# Nanobody designs against a DUF2285 domain-containing protein

The target is a DUF2285 domain-containing protein from Alphaproteobacteria.

Target sequence: MTDYDRQHLKLYARLLDAEADDAPLADIVKILFGIDADAEPERAHKLHAGHLGRAHWMAENGYRNLIAG

Starting nanobody, numbered sequentially like the target: QVQLVESGGGLVQAGGSLRLSCTASGRTFIIHAVAWFRQAPGKEREFLATVYWSGGSKYYMDSVKGRFTISRDKGKNTVYLQMDSLKPEDTAVYYCTAHPYPNIDDQYWGQGTQVTVSS

Computed backbone of the complex, before any changes:
Amino acid sequence: MTDYDRQHLKLYARLLDAEADDAPLADIVKILFGIDADAEPERAHKLHAGHLGRAHWMAENGYRNLIAG
Amino acid sequence: QVQLVESGGGLVQAGGSLRLSCTASGRTFIIHAVAWFRQAPGKEREFLATVYWSGGSKYYMDSVKGRFTISRDKGKNTVYLQMDSLKPEDTAVYYCTAHPYPNIDDQYWGQGTQVTVSS
């Protein structure tokens, strides 16, 4: 786990909660990253995919209690 | 140091199907998500679908939902895009991308594979 991860544990938890709720990508990136997915679709995807992918990795690799939601 | 190679593109009739592959090599253990994009001539690049390396969750843009299916093969470092009910407007170069860590400036891209749908 990196210092970046320690600073983003709440973000990871919120991303996993949003995924469990089937929230639309546009709503997720607007709320969590301040990005308009229609205006910046590649950046919205990039930020969402990288962070949610990391959140899944952490949940499966012994860090679930730190990002439990 | 991740290399991505797309394959499976070609010429197909409208209503037909194709399966694209994206094979990752190198330091693939750092990949967290893989996505497909496409770009038609004179158009902006378009995000299509994403699959996460862990957990297996998938997201699709509305334009392809129900027609395209993204999946990955555990153990082969390969992501697929199954494209059904193809239309002439699906004609484009298709790219896969890999997201190794939530670095907002870096991602890996393949060279692309051409898909042409004739009417």
């Amino acid at each position: 786990m990196t210092d970046y991860d320690r600073q983003h544990l709440k973000l990871y938890a919120r991303l996993l909660d949003a995924e469990a709720d089937d929230a639309p990508l546009a709503d997720i990136v607007k709320i969590l990253f301040g990005i308009d997915a229609d205006a910046e679709p590649e950046r919205a995807h990039k930020l969402h995919a990288g962070h949610l992918g990391r959140a899944h990795w952490m949940a499966e690799n012994g860090y679930r209690n730190l990002i439990a939601g | 140091q991740v290399q991505l190679v797309e394959s499976g593109g070609g010429l197909v009739q409208a209503g037909g199907s194709l399966r694209l592959s994206c094979t990752a090599s190198g330091r693939t253990f750092i990949i967290h998500a893989v996505a497909w994009f496409r770009q038609a001539p004179g158009k902006e690049r378009e995000f299509l679908a994403t699959v996460y390396w862990s957990g297996g969750s998938k997201y699709y843009m509305d334009s392809v939902k129900g027609r395209f299916t993204i999946s990955r093969d555990k153990g082969k470092n390969t992501v697929y895009l199954q494209m059904d009910s193809l239309k002439p407007e699906d004609t484009a170069v298709y790219y896969c991308t890999a997201h190794p860590y939530p670095n907002i400036d870096d991602q890996y891209w393949g060279q692309g594979t051409q898909v042409t749908v004739s009417s």

All structures and binding outcomes here are computer predictions, not measurements.

## CDR1 and the middle of CDR3

Design 1. With the starting nanobody as the reference, what happens on replacing A to L at position 33 in CDR1 and Y to E at position 101 in CDR3?

Result: Predicted affinity decreases. Neither original residue holds a steady target contact, and the variant cannot be placed reliably, so contacts do not explain the loss.

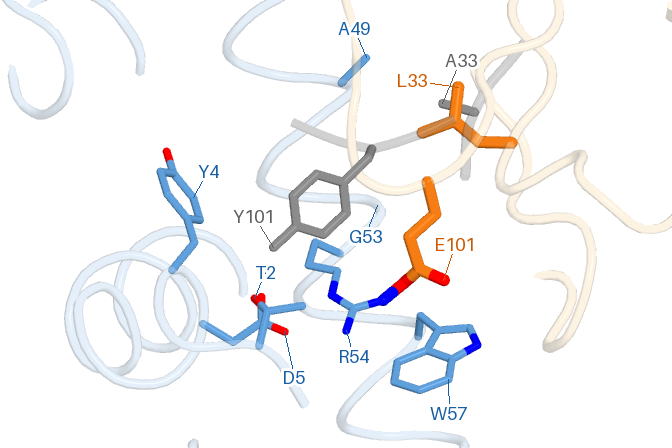
Binder replacements A to L at 33 and Y to E at 101 near target A49, G53, R54 and W57, with old side chains gray, new ones orange and target residues blue. Dashes in these pictures mark polar contacts in a single prediction; the description keeps to bonds found in a majority of the models.

Design 2. How does the nanobody fare with I to V at position 31 in CDR1 and P to G at position 102 in CDR3?

Result: It comes out ahead in the prediction and becomes the reference. Position 31 has no steady contact either way. Binder P102 rests against target R54, whereas G102 hydrogen-bonds to it through the backbone. Binder Y52 also gains a hydrogen bond to the target's A49 backbone, and binder Y101 gains one to target E60. Glycine's flexibility may let the loop settle more comfortably.

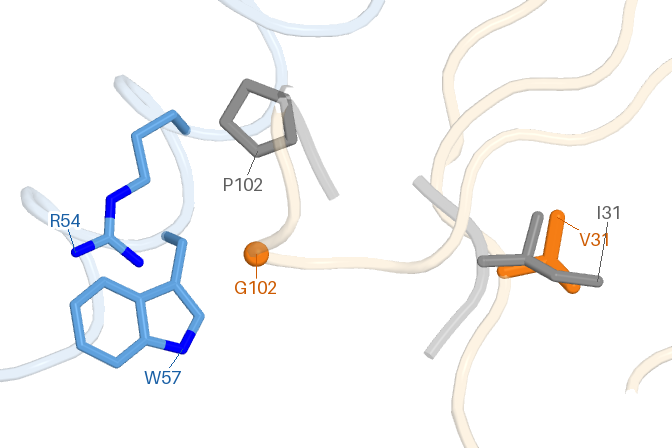
Binder P to G at 102 and I to V at 31 with target R54 and W57, the old binder laid onto the new pose.

Design 3. What follows from H to M at position 32 together with G to D at position 102?

Result: The modelled interaction gets much weaker. In the reference, binder H32 hydrogen-bonds to the target's A49 backbone and lies against target G53. Methionine cannot make that bond in the same way. Aspartate might seem a natural partner for target R54, but no dependable pose emerges to support such a pairing.

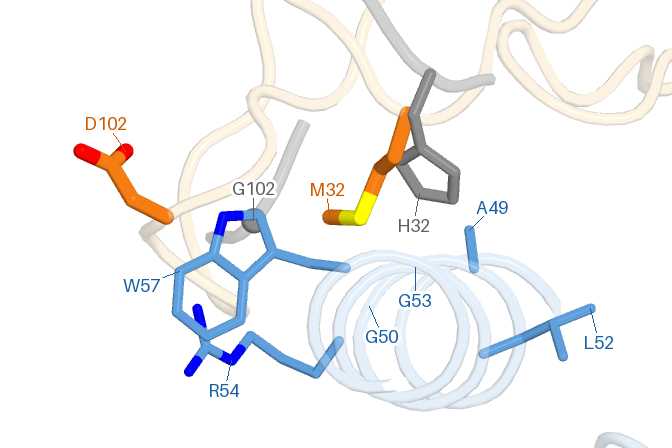
Binder H to M at 32 and G to D at 102 near target A49, G53 and R54.

Design 4. What is the effect of Y to W at position 101 and G to I at position 102?

Result: The pair is predicted to destabilize the complex greatly, leaving its arrangement uncertain. Binder Y101 lies against target W57 and hydrogen-bonds to target E60. Tryptophan removes the hydroxyl, while branched isoleucine restricts the neighboring backbone. Either could unsettle the loop.

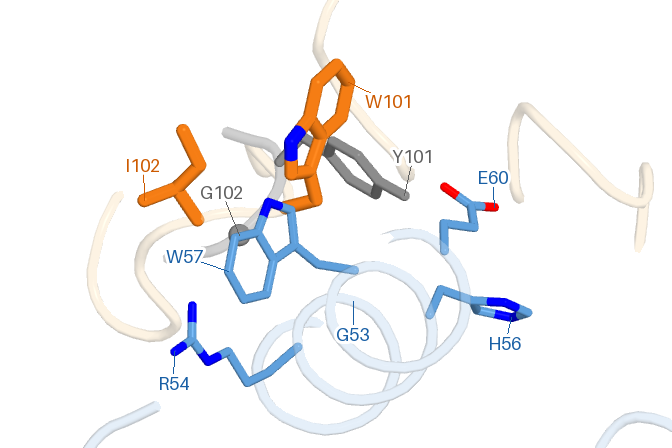
Binder Y to W at 101 and G to I at 102 near target R54, W57 and E60.

## CDR2 and the flanks of CDR3

Design 5. How does the complex respond to G to I at position 55 in CDR2 and I to T at position 104 in CDR3?

Result: Predicted affinity drops sharply, and no trustworthy pose is found. Binder I104 nestles among target Y4, G50, H51 and R54, a site that smaller, more polar threonine probably fills poorly. Binder G55 has no steady contact, though it may matter to the shape of CDR2.

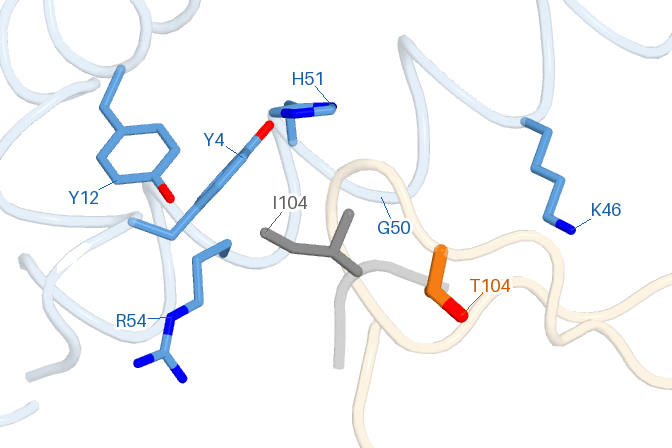
Binder I to T at 104 near target Y4, G50, H51 and R54, the variant laid onto the earlier pose.

Design 6. What comes of three CDR3 replacements, T to N at position 97, I to G at position 104 and D to Q at position 105?

Result: This design falls far behind in the prediction, with no settled binding mode. Binder T97 and D105 only graze target H45 and K46, respectively. Removing the well-packed I104 side chain is the likeliest cause, although it is not isolated here.

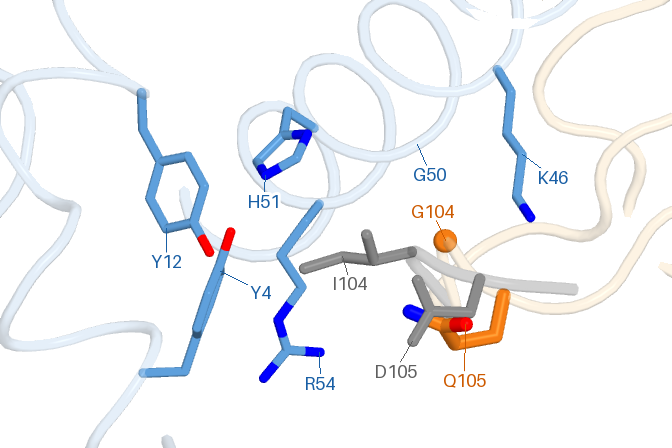
Binder I to G at 104 and D to Q at 105 near target Y4, K46, H51 and R54.

Design 7. Where do Y to F at position 59 in CDR2 and G to R at position 102 leave the nanobody?

Result: The modelled interaction weakens, and the pose is unreliable. Binder Y59 sits against target L25, I28 and H48, and phenylalanine keeps its ring but drops its hydroxyl. Arginine at 102 brings bulk and positive charge to a position beside target R54, where both may be unwelcome.

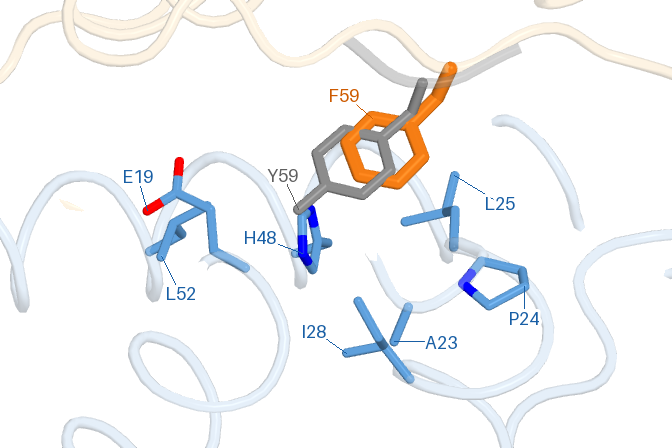
Binder Y to F at 59 near target L25, I28 and H48.

Design 8. What happens with Y to H at position 101 and I to V at position 104?

Result: Predicted affinity falls. Binder H101 still meets target W57 but loses the hydrogen bond to E60. Binder V104 keeps target G50 but no longer reaches Y4, H51 or R54. Even one carbon less appears to leave this site underfilled.

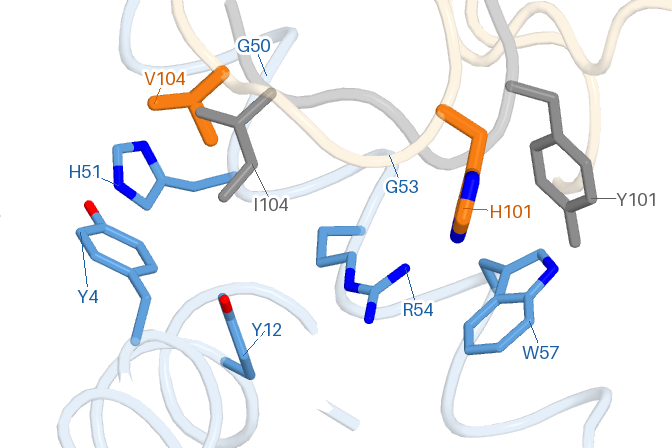
Binder I to V at 104 and Y to H at 101 near target Y4, G50, H51, R54 and W57.

## Around target E19, H56 and E60

Design 9. How do F to S at position 29 in CDR1 and Y to R at position 52 in CDR2 affect the prediction?

Result: They are predicted to stabilize the complex, making this the new reference. Binder Y52 contacts target H48, A49 and L52. Arginine instead reaches target E19 for a salt bridge and hydrogen-bonds to target H56, while binder S54 loses target H56 and E60. The charge pairing plausibly helps, but position 29 may contribute despite having no steady contact.

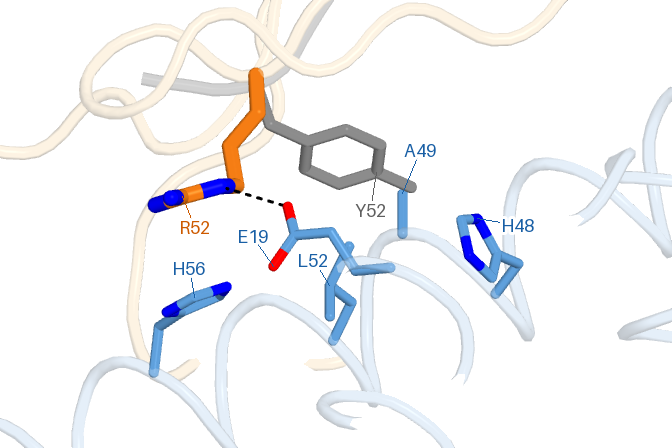
Binder Y to R at 52 near target E19, H48 and H56.

Design 10. What do S to N at position 57 in CDR2 and Y to F at position 101 bring?

Result: The design comes out behind in the prediction. Binder N57 trades serine's hydrogen bond to target E19 for one to D22. Binder F101 extends its packing from target G53 to H56 and W57. However, binder H32 loses its hydrogen bonds to the target backbone at A49 and G53, so local gains may come at a cost to the wider fit.

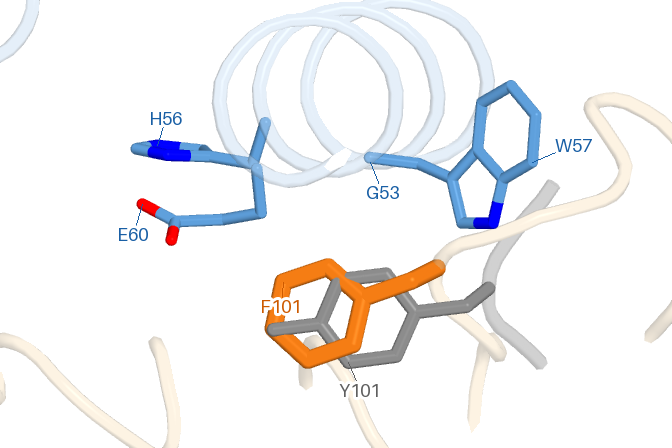
Binder Y to F at 101 near target G53, H56 and W57.

Design 11. What is the outcome of Y to R at position 101 with N to P at position 103?

Result: The modelled interaction gets stronger, and both replacements enter the reference. Binder R101 leaves target G53, lies along H56 and forms a salt bridge with E60. Binder P103 only brushes target R54 but may stiffen CDR3. Meanwhile, binder R52 loses target H56, and binder S57 shifts its hydrogen bond from target E19 to D22.

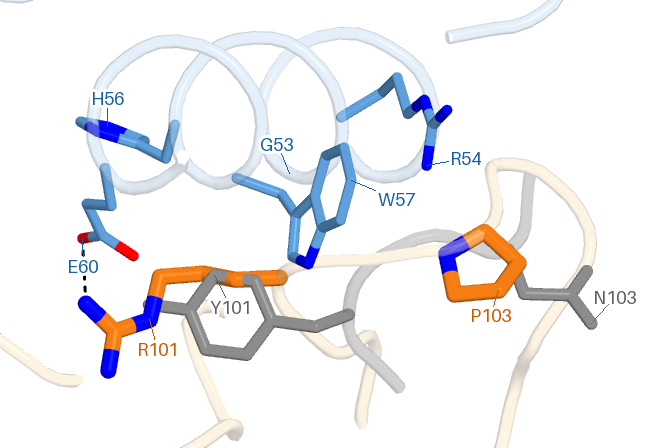
Binder Y to R at 101 and N to P at 103 near target R54, H56 and E60.

Design 12. How does the nanobody do with P to R at position 100 and R to Y at position 101?

Result: Predicted affinity decreases steeply. Binder Y101 keeps target H56 but gives up the E60 salt bridge. Position 100 has only a glancing contact with target G53 either way, though losing proline could loosen CDR3. New hydrogen bonds from binder R52 to the target's A23 backbone and from binder Y59 to target D38 do not compensate.

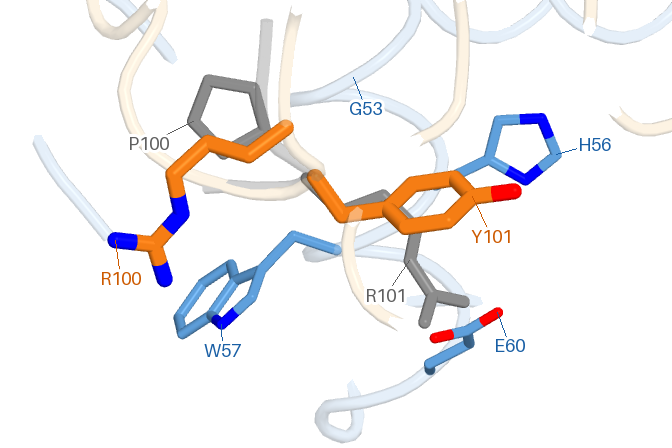
Binder R to Y at 101 and P to R at 100 near target G53, H56 and E60.

Design 13. What about K to T at position 58 in CDR2, R to Y at position 101 and D to E at position 106 in CDR3?

Result: Predicted affinity increases, and the reference takes on all three. Binder Y101 rests on target G53 and H56, again without the salt bridge. Positions 58 and 106 have no steady contacts, so the interface offers no clear reason for the gain. The E60 salt bridge appears dispensable, which points to position 100 as the likelier problem in design 12.

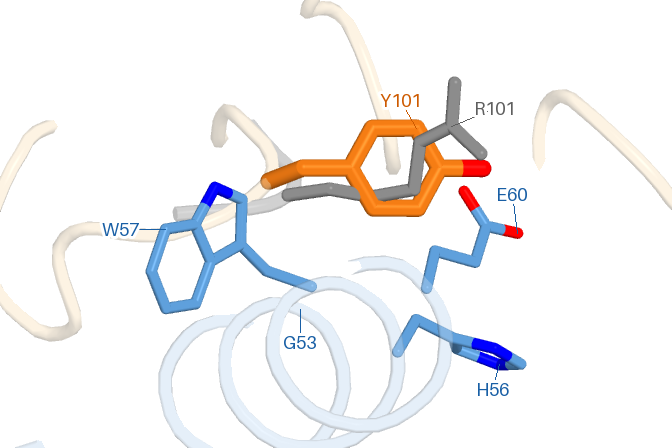
Binder R to Y at 101 near target G53, H56 and E60.

## The target's H45 helix and D22 loop

Design 14. What follows from H to P at position 32 and T to H at position 97?

Result: The pair comes out ahead in the prediction and is carried into the reference. Binder P32 keeps the packing on target A49, L52 and G53 without histidine's hydrogen bonds to the backbone. Its compact ring may suit a helix face where alanine and glycine allow close approach. Binder H97 reaches farther than threonine, hydrogen-bonding to target H45 and leaning on K46. Binder T50 also gains a hydrogen bond to target H45, while binder R52 loses its salt bridge with target E19.

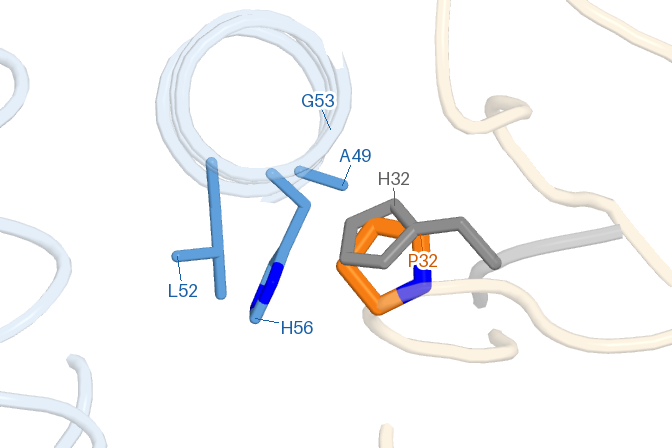
Binder H to P at 32 near target A49, L52 and G53.

Design 15. How does the complex take G to D at position 55, G to P at position 56 and Y to F at position 101?

Result: These replacements are predicted to destabilize it severely, and no convincing pose remains. Both binder glycines skim target D22. Aspartate could repel that residue, and proline could distort the CDR2 turn. Binder Y101, which lies against target H56 and E60, also loses its hydroxyl, so the cause stays open.

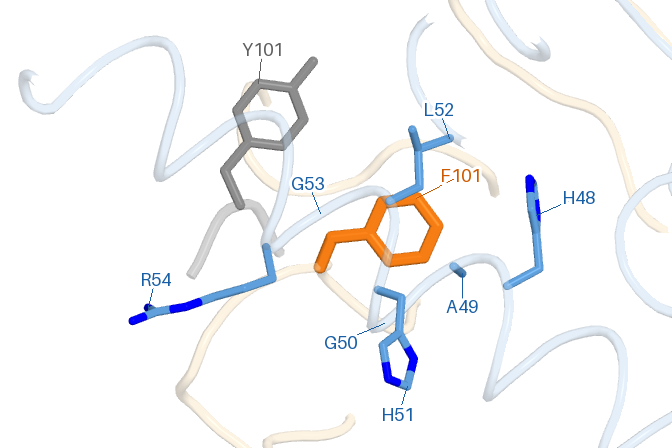
Binder Y to F at 101 with target H48 through R54, the variant laid onto the earlier pose.

Design 16. What is the effect of P to H at position 32 with S to R at position 57?

Result: The modelled interaction becomes far weaker. Binder H32 regains its hydrogen bond to the target's A49 backbone. Binder R57, replacing a lightly touching serine, forms a salt bridge with target D22 and bonds to the backbone of D22 and A23. But binder R52 loses target D22 and A23 and returns to E19, and binder T50 loses its bond to target H45. The two arginines may compete for one site.

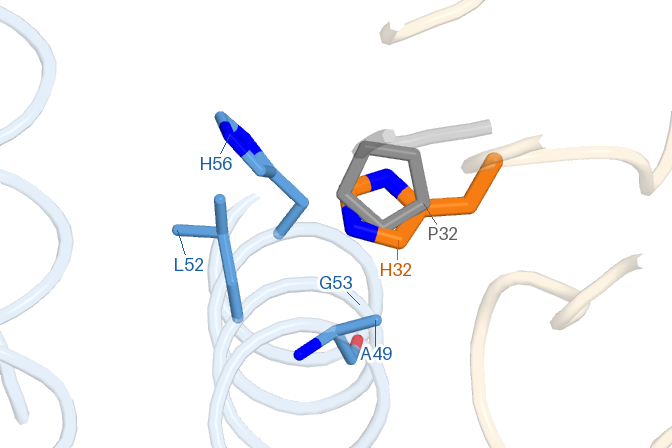
Binder P to H at 32 near target A49, L52 and G53.

Design 17. What happens with R to Y at position 52 and H to T at position 97?

Result: Predicted affinity falls a long way. Binder Y52 packs against target L25 and H48 and hydrogen-bonds to H48, but arginine's links to target D22 and A23 disappear. Binder T97 only grazes target H45 and no longer reaches K46. Two separate polar anchors go at once, which probably accounts for the large loss.

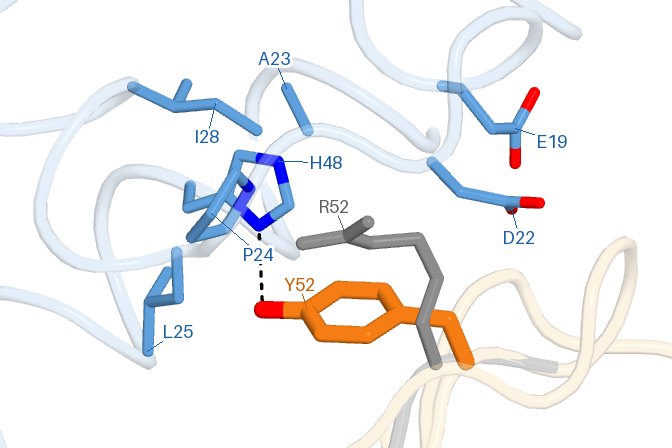
Binder R to Y at 52 near target D22, A23, L25 and H48.

Design 18. How does S to R at position 57 fare alongside H to T at position 97?

Result: It comes out behind in the prediction. Binder R57 again forms a salt bridge with target D22, while T97 gives up histidine's hold on target H45 and K46. Binder F37, F47 and Q107 also lose contacts with target H45, E42 and K46, respectively. The new salt bridge apparently cannot offset a looser grip on this helix.

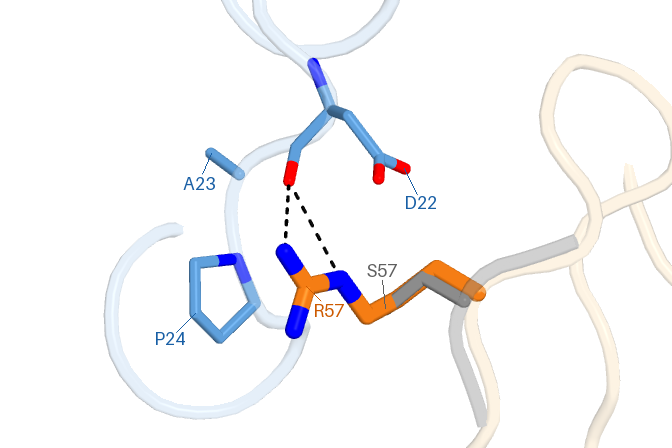
Binder S to R at 57 near target D22, A23 and P24.

Design 19. What comes of S to G at position 57 and G to N at position 102?

Result: The modelled interaction weakens greatly. Binder G57 gains a backbone hydrogen bond to target D22, but N102 loses glycine's light contact with target G53, R54 and W57. Binder Y101 leaves target H56 and E60, which now bond to binder S29, and binder P32 loses target A49. This suggests that CDR3 is displaced and CDR1 shifts with it.

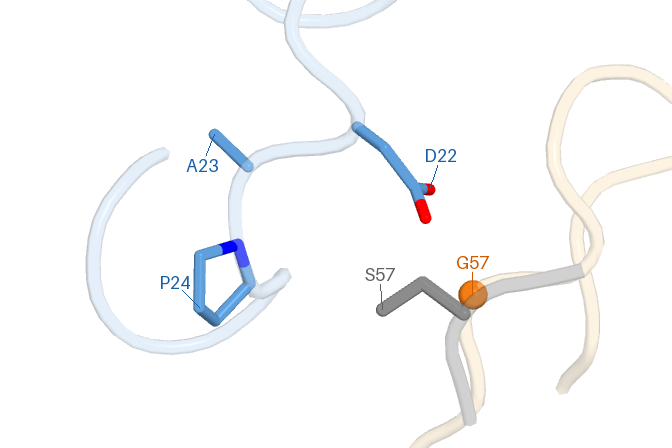
Binder S to G at 57 near target D22, A23 and P24.

## The whole interface

Design 14 is the best overall, with a confidently modelled interface and much higher predicted affinity than the start. It carries S29, V31, P32, R52, T58, H97, G102, P103 and E106, with position 101 back at tyrosine.

Final sequence: QVQLVESGGGLVQAGGSLRLSCTASGRTSIVPAVAWFRQAPGKEREFLATVRWSGGSTYYMDSVKGRFTISRDKGKNTVYLQMDSLKPEDTAVYYCHAHPYGPIDEQYWGQGTQVTVSS

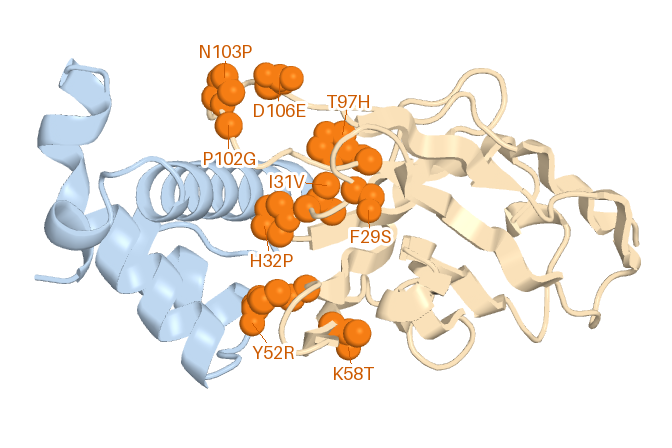
The final complex, target pale blue and binder pale orange, with side chains that differ from the start as orange spheres.

The predictions favor a binder that follows the target helix from P41 to E60. At one end, binder F37 and F47 supply aromatic packing around target E42 and H45, and binder R45 pairs with target E42. Binder T50 and H97 offer hydrogen bonds to target H45. Farther along, compact binder P32 fits against target A49, L52 and G53, and a full-sized hydrophobic I104 fills the site formed by target Y4, G50, H51 and R54. Binder position 101 accepts tyrosine or arginine beside target H56 and E60, depending on the other replacements.

In CDR2, the predictions favor arginine at 52 for the target's acidic E19 and D22 patch, and Y59 for packing on target L25 and hydrogen bonding to D38. They favor keeping glycine at binder positions 55, 56 and 102, proline at 100 and serine at 57. The changes to avoid are shrinking I104, adding a side chain at 102 and placing a second arginine at 57. Every design combines replacements, so these preferences for individual positions remain inferences.